# Reviewing an antibody Fv against a Rouxiella DUF2767 protein

The target was a DUF2767 family protein from Rouxiella, possibly a single domain of it. Its modelled binding site covered several helical stretches and the loops near both ends of the chain.

Target sequence: MKNSKKEILHSDACRLIGEAALSFAMKGIEADKKSIANFFGKELSEDLSTDSYRKELLTYTIGLLQEPDEKF

Starting Fv: VH: EVQLLESGGGLVQPGGSLRLSCAASGFDLDDYSMSWVRQAPGKGLEWVSAISDDGGYTYYADSVKGRFTISRDNSKNTLYLQMNSLRAEDTAVYYCVKPPYDFGDDDDDQIKSWGRGTTVTVSS VL: QSVLTQPPSVSEAPGQRVTIACSGSSSLPDWTLFSWYQQLPGKAPTLLIYYNNDRPSGVSDRFSGSKSGTSASLAISGLQSEDEADYYCAAFIIKTKSLVFGGGTKVTVL

The structures and binding effects described here, however plausible, were computed rather than measured. Numbering is sequential along each chain and follows no antibody scheme. Binder residues are marked heavy or light, and all others belong to the target.

Initially, light W31, L33 and I94 covered a patch around target L44, T59 and I62. Heavy D53 and light D54 paired with target K6 and K55, respectively. Each mutant was made from, and compared with, the incumbent, meaning the best design so far.

## Heavy F103N and G104N

Predicted affinity following heavy F103N and G104N was maintained. Heavy F103 had rested against Y60, whereas its replacement made a backbone hydrogen bond to E56. Heavy G104 had bonded through its backbone to K5 and E56, which heavy N104 only grazed. Gains and losses may have cancelled, and the starting design remained the incumbent.

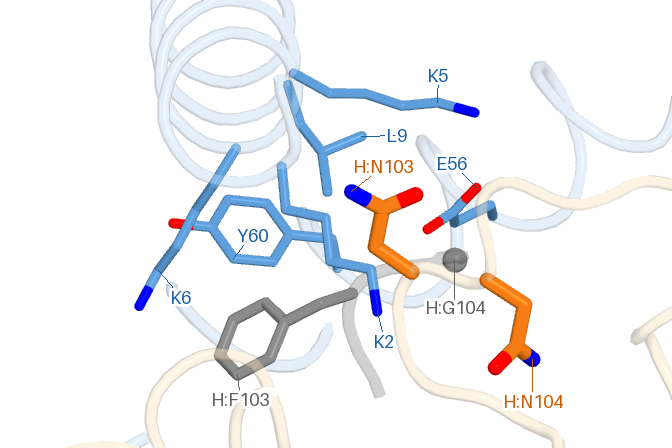
Heavy F103N and G104N, with old side chains gray, new ones orange, and target K2, K5, K6, L9, E56 and Y60 blue. Each close-up shows one of several predicted models, with close polar atoms joined by dashes; the description keeps to bonds found in a majority of the models.

## Heavy Y57F and light Y51R

The mutant combining heavy Y57F and light Y51R had computed binding on par with the incumbent's, but in a different pose. Heavy 57 left E67, P68 and K71 for K27 and G28. Light 51 left K55 for a salt bridge with E19, close to the like charge of R15. The tie therefore said little about either substitution at the original site, and neither was kept.

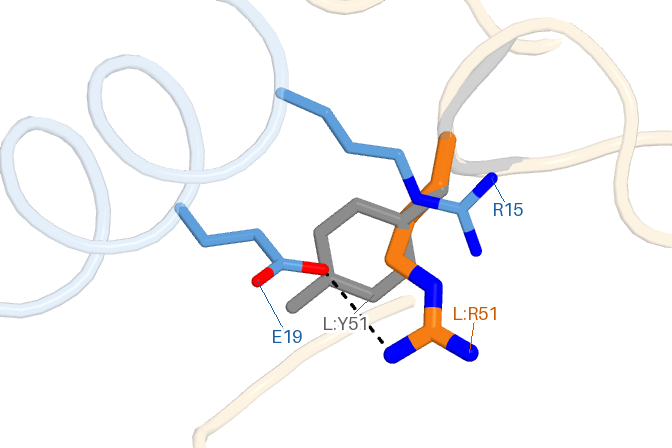
Light Y51R with target R15 and E19, the old binder laid onto the new pose.

## Light I94L

Light I94L was a probable large impairment and was dropped. Isoleucine in this CDR-L3 position had packed against T59 and I62, and the mutant could not be placed reliably on the target. Leucine is equally large and similarly hydrophobic, so the patch may need isoleucine's particular shape, branched close to the backbone.

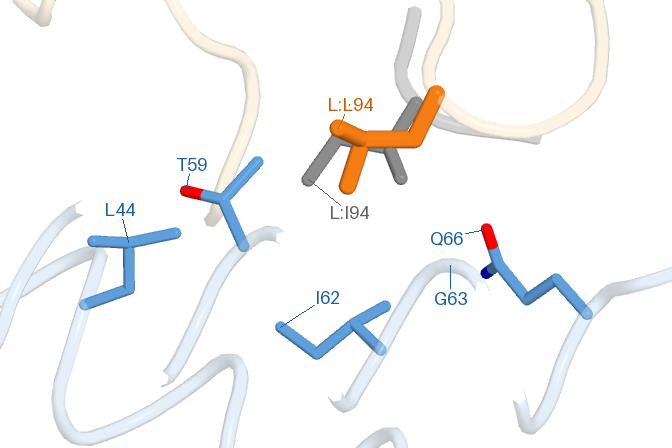
Light I94L with target L44, T59, I62, G63 and Q66.

## Heavy G55R and light F92Y

The heavy G55R and light F92Y mutant was set against the incumbent, and its predicted binding was judged far better. Neither position, in CDR-H2 and CDR-L3 respectively, touched the target consistently before or after. These contacts did not explain the gain, and neither substitution could be credited alone. Both were carried forward.

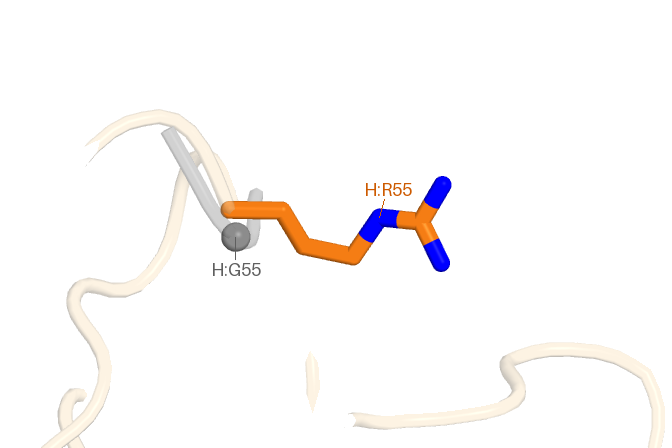
Heavy G55R, with no target residue near enough to draw.

## Heavy Q110L

With heavy Q110L, binding rose, per the model, and this mutant became the incumbent. Neither glutamine nor leucine at this CDR-H3 position made lasting contact with the target. An effect on loop conformation was possible, though unproven.

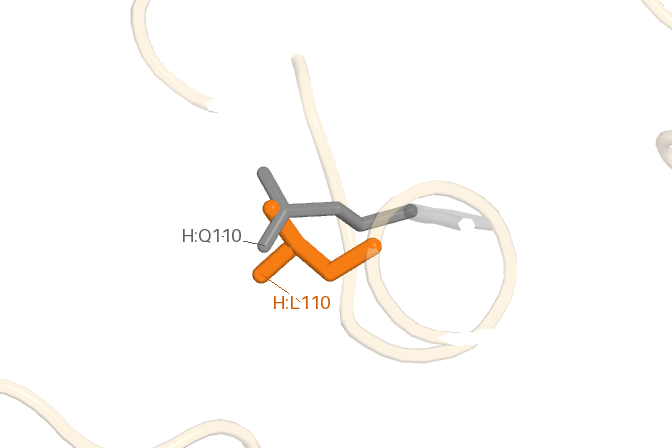
Heavy Q110L, with no target residue within drawing range.

## Light L33S and I94L

Predicted affinity following light L33S and I94L decreased sharply, and the pair was discarded. Light L33 had lain against L44 and T59, and light I94 against T59 and I62; the mutant had no dependable pose. Serine would offer less hydrophobic surface, but light I94L had already been very damaging alone, so the cost of light L33S remained unknown.

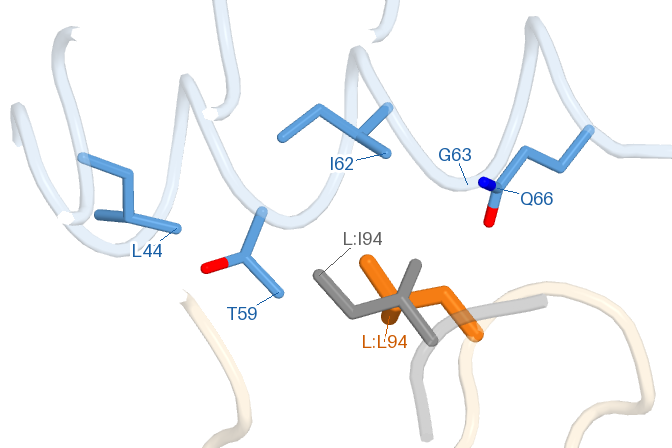
Light I94L beside target L44, T59, I62, G63 and Q66.

## Light D30G and K95R

For light D30G with K95R, computed binding was weaker than that of the incumbent, which stood. Light 30 still only brushed S45, and light 95 kept its packing and backbone hydrogen bond with Q66. The contacts thus left the loss unexplained, although glycine could have loosened CDR-L1.

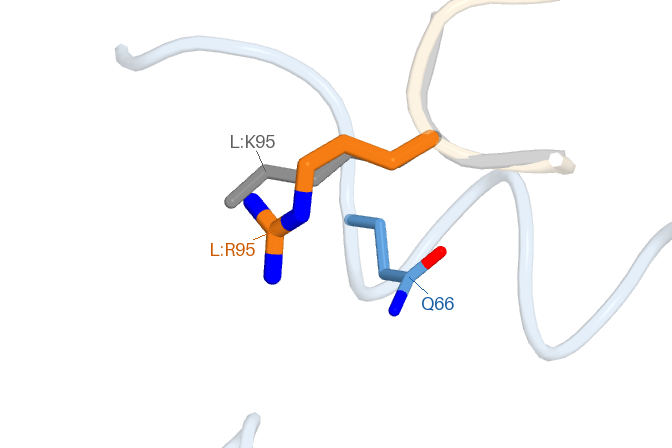
Light K95R with target Q66.

## Heavy R55M and Y57R

Heavy R55M with Y57R was a probable large impairment and was not kept. In the incumbent's model, heavy R55 by now formed a salt bridge with E67, while heavy Y57 lay against E67 and P68. Methionine made no stable contact. Heavy R57 took over the bridge and touched P68, while light W31 lost L44. A positive charge near E67 was apparently not enough to replace the original arginine and aromatic ring.

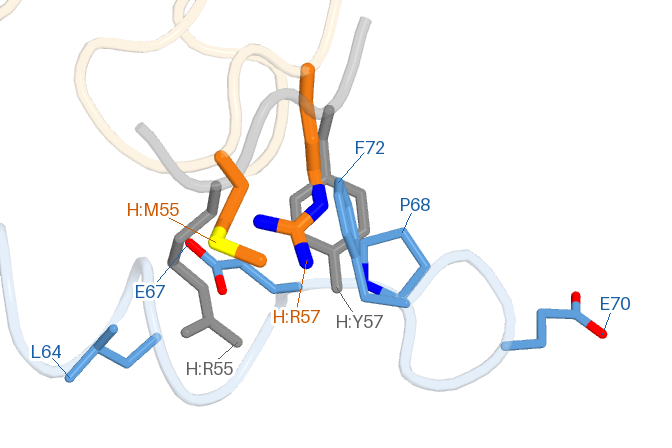
Heavy Y57R and R55M with target L64, E67, P68, E70 and F72.

## Heavy Y57R and light I94G

The heavy Y57R and light I94G mutant was compared with the incumbent, and its predicted binding was judged far worse. No trustworthy pose emerged. The substitutions removed both the ring against E67 and P68 and the side chain against T59 and I62. Either loss could have mattered, and neither substitution went forward.

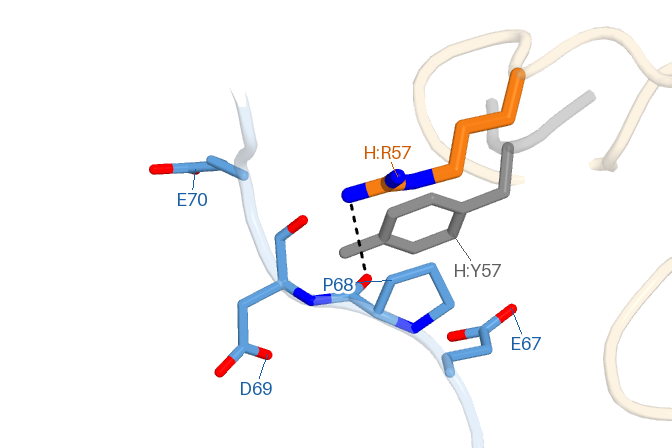
Heavy Y57R with target E67, P68, D69 and E70.

## Light K95P

Light K95P was tried; modelled binding dropped steeply, and lysine stayed. Proline still touched Q66 but lost the backbone hydrogen bond to it. Elsewhere, light W31 traded N38 and L44 for I62, and heavy R55 stopped packing against E67. Proline lacks an amide hydrogen and constrains the backbone, so a distorted CDR-L3 may have unsettled the wider interface.

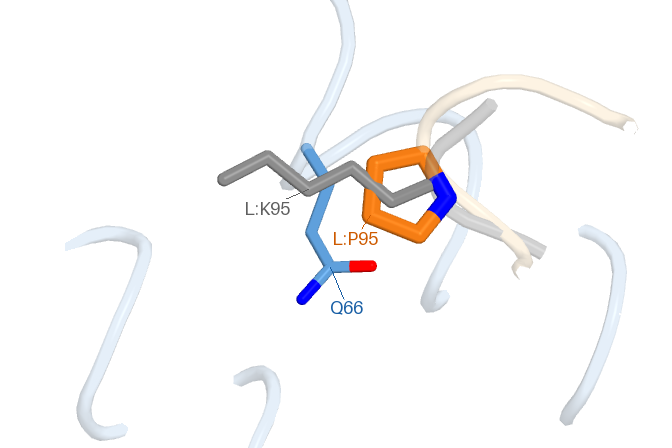
Light K95P with target Q66.

## Heavy D30E and G104T

Predicted affinity following heavy D30E and G104T increased, and both entered the incumbent. Heavy D30 in CDR-H1 had only skimmed K6, whereas the longer glutamate formed a salt bridge with K2. Heavy G104 by then scarcely met K5 and E56, whereas threonine hydrogen-bonded to E56 through both backbone and side chain. Heavy F103 also gained packing against N3, and heavy D105 a salt bridge with K5. Better polar pairing plausibly explained the gain, but the two substitutions were not separated.

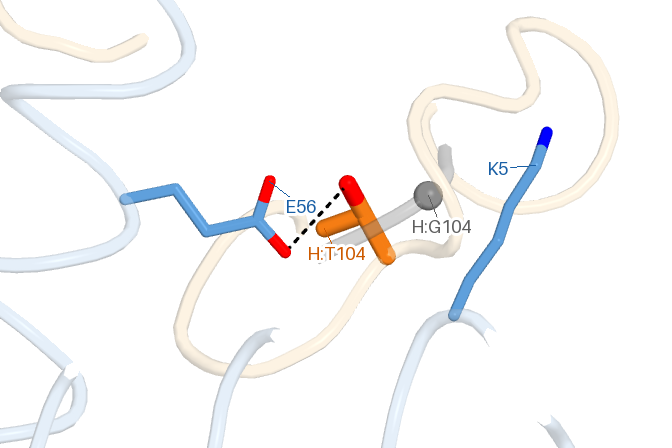
Heavy G104T with target K5 and E56.

## Heavy Y57N and Y59G

With heavy Y57N and Y59G, computed binding was far weaker than the incumbent's, so both tyrosines stayed. Heavy Y57 had covered E67 and P68, and heavy Y59 had grazed P68; neither replacement held a contact. The pose shifted, removing the packing of heavy R55 against E67 and of heavy F103 against N3. Light W31 exchanged packing for a hydrogen bond at N38 and reached I62. Aromatic bulk in CDR-H2 seemed to help orient the Fv.

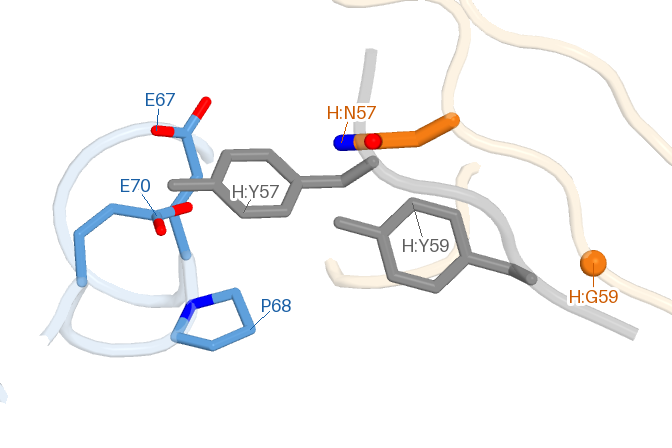
Heavy Y57N and Y59G with target E67, P68 and E70.

## Light K95Q

Light K95Q was a probable impairment and was set aside. Glutamine preserved both the packing and the backbone hydrogen bond with Q66, so the contacts offered no explanation. Lysine's charge may suit the acidic stretch after Q66, although arginine had also lost when combined with light D30G.

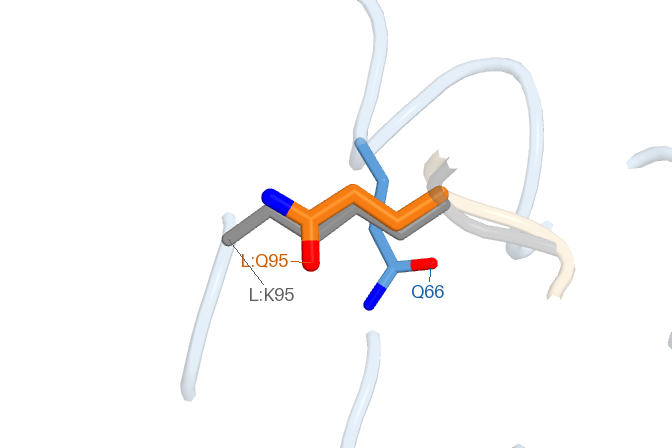
Light K95Q with target Q66.

## Heavy D31F

The heavy D31F mutant was weighed against the incumbent, and its predicted binding was judged equivalent. A backbone hydrogen bond to K6 gave way to packing against K2 and N3, and heavy D105 gained packing against K5. This looked like an even trade of polar contact for surface coverage, and aspartate was retained.

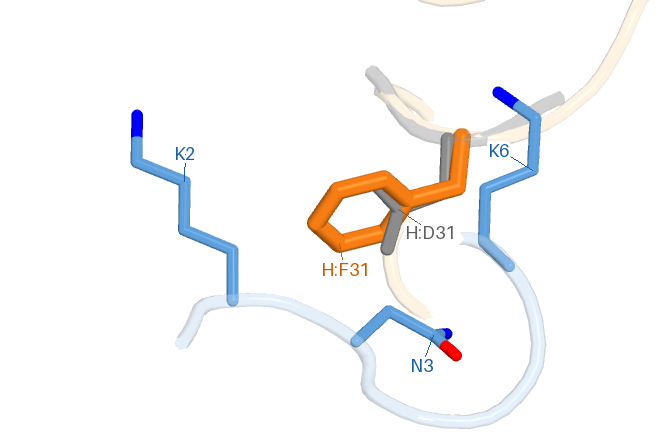
Heavy D31F with target K2, N3 and K6.

## Light K97V

With light K97V, binding dropped, per the model, leaving the incumbent unchanged. Lysine had only brushed G63, and valine made no consistent contact. So small a difference hardly explained the loss, which may have involved charge or CDR-L3 conformation.

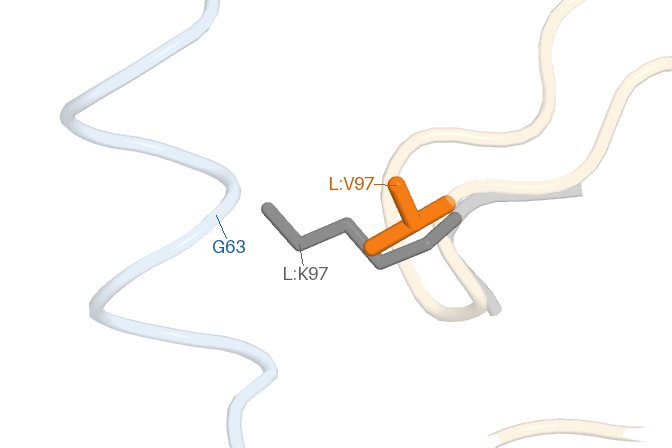
Light K97V with target G63.

## Heavy Y32W and light W31H

Predicted affinity following heavy Y32W and light W31H decreased, and neither was adopted. Heavy 32 lost a marginal contact with N3. Light H31 kept G41, L44 and S45 but no longer reached N38, while heavy D106 gained a salt bridge with K5. The smaller ring may have covered the helix less well, though its effect was not isolated.

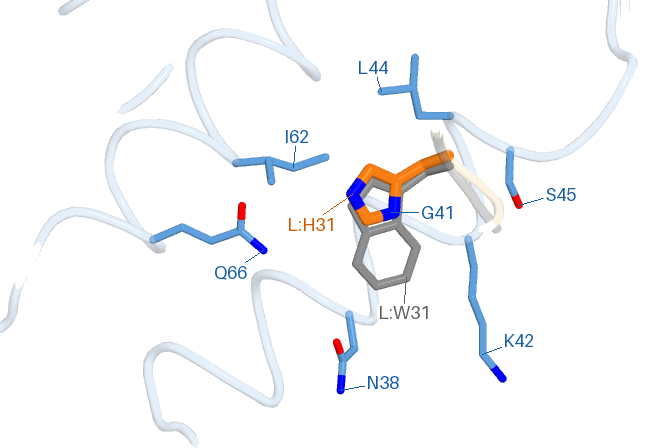
Light W31H with target N38, G41, K42, L44, S45, I62 and Q66.

## Heavy F103N and light Y51W

For heavy F103N with light Y51W, computed binding was weaker than the incumbent's, and the pair was dropped. Heavy F103 had nestled against N3, K5, K6 and L9, whereas asparagine merely grazed E56. Light W51 extended its contact from K55 to E56 and T59, but light W31 lost S45 and light L33 lost T59. Heavy F103N had been tolerated earlier alongside heavy G104N, when the ring lay against Y60. It may have mattered more in its new setting, or the added tryptophan may have crowded its neighbours.

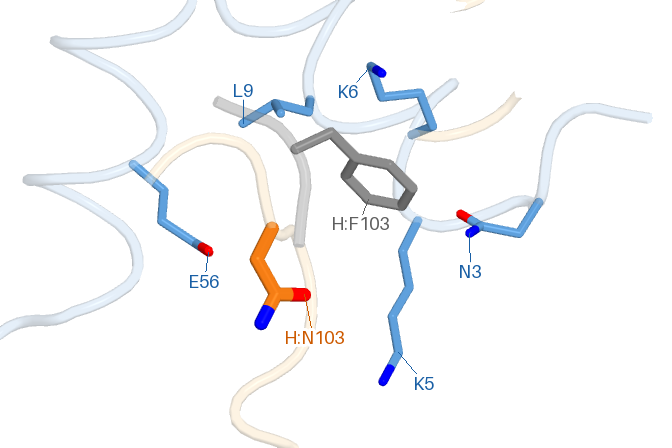
Heavy F103N with target N3, K5, K6, L9 and E56.

## Heavy D30E, G55R, G104T and Q110L with light F92Y

The best design overall carried these five substitutions. Its predicted binding was far better than that of the starting Fv, and its interface was modelled with confidence.

Final Fv: VH: EVQLLESGGGLVQPGGSLRLSCAASGFDLEDYSMSWVRQAPGKGLEWVSAISDDRGYTYYADSVKGRFTISRDNSKNTLYLQMNSLRAEDTAVYYCVKPPYDFTDDDDDLIKSWGRGTTVTVSS VL: QSVLTQPPSVSEAPGQRVTIACSGSSSLPDWTLFSWYQQLPGKAPTLLIYYNNDRPSGVSDRFSGSKSGTSASLAISGLQSEDEADYYCAAYIIKTKSLVFGGGTKVTVL

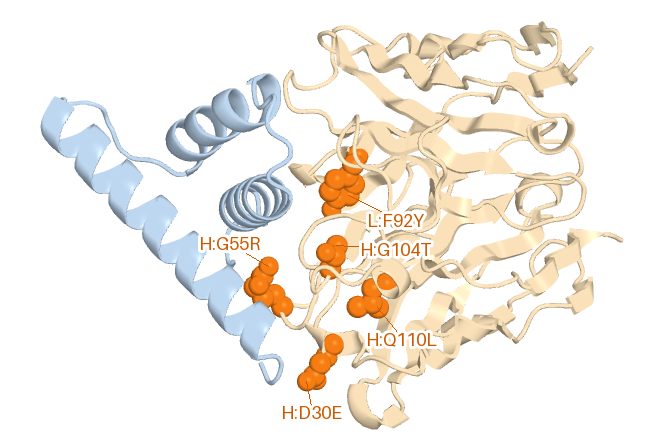
The final complex, with the target pale blue, the binder pale orange and side chains that differ from the start as orange spheres.

## What this target wants

On the light chain, the predictions favored closely fitted hydrophobic side chains: light W31 across target N38, G41, L44 and S45, light L33 against L44 and T59, and especially light I94 against T59 and I62. Lysine was preferred at light 95, with its backbone bonded to Q66, and at light 97. Light Y51, N53 and D54 surrounded target K55, although the latter two were never varied.

On the heavy chain, they favored acids facing the target's N-terminal lysines: heavy E30 with K2, heavy D105 with K5 and heavy D53 with K6. Heavy F103 supplied a ring nearby, and heavy T104 a hydroxyl for E56. Near the target's other end, heavy R55 paired with E67 and aromatic heavy Y57 covered P68. Heavy L110 helped without steady contact, while light Y92 was never assessed alone.

The predictions argued against reshaping light I94, placing proline at light 95, removing the CDR-H2 aromatics or neutralizing the CDR-L3 lysines. Shrinking light W31 or heavy F103 in the final interface also looked unfavorable, though that evidence came only from paired substitutions.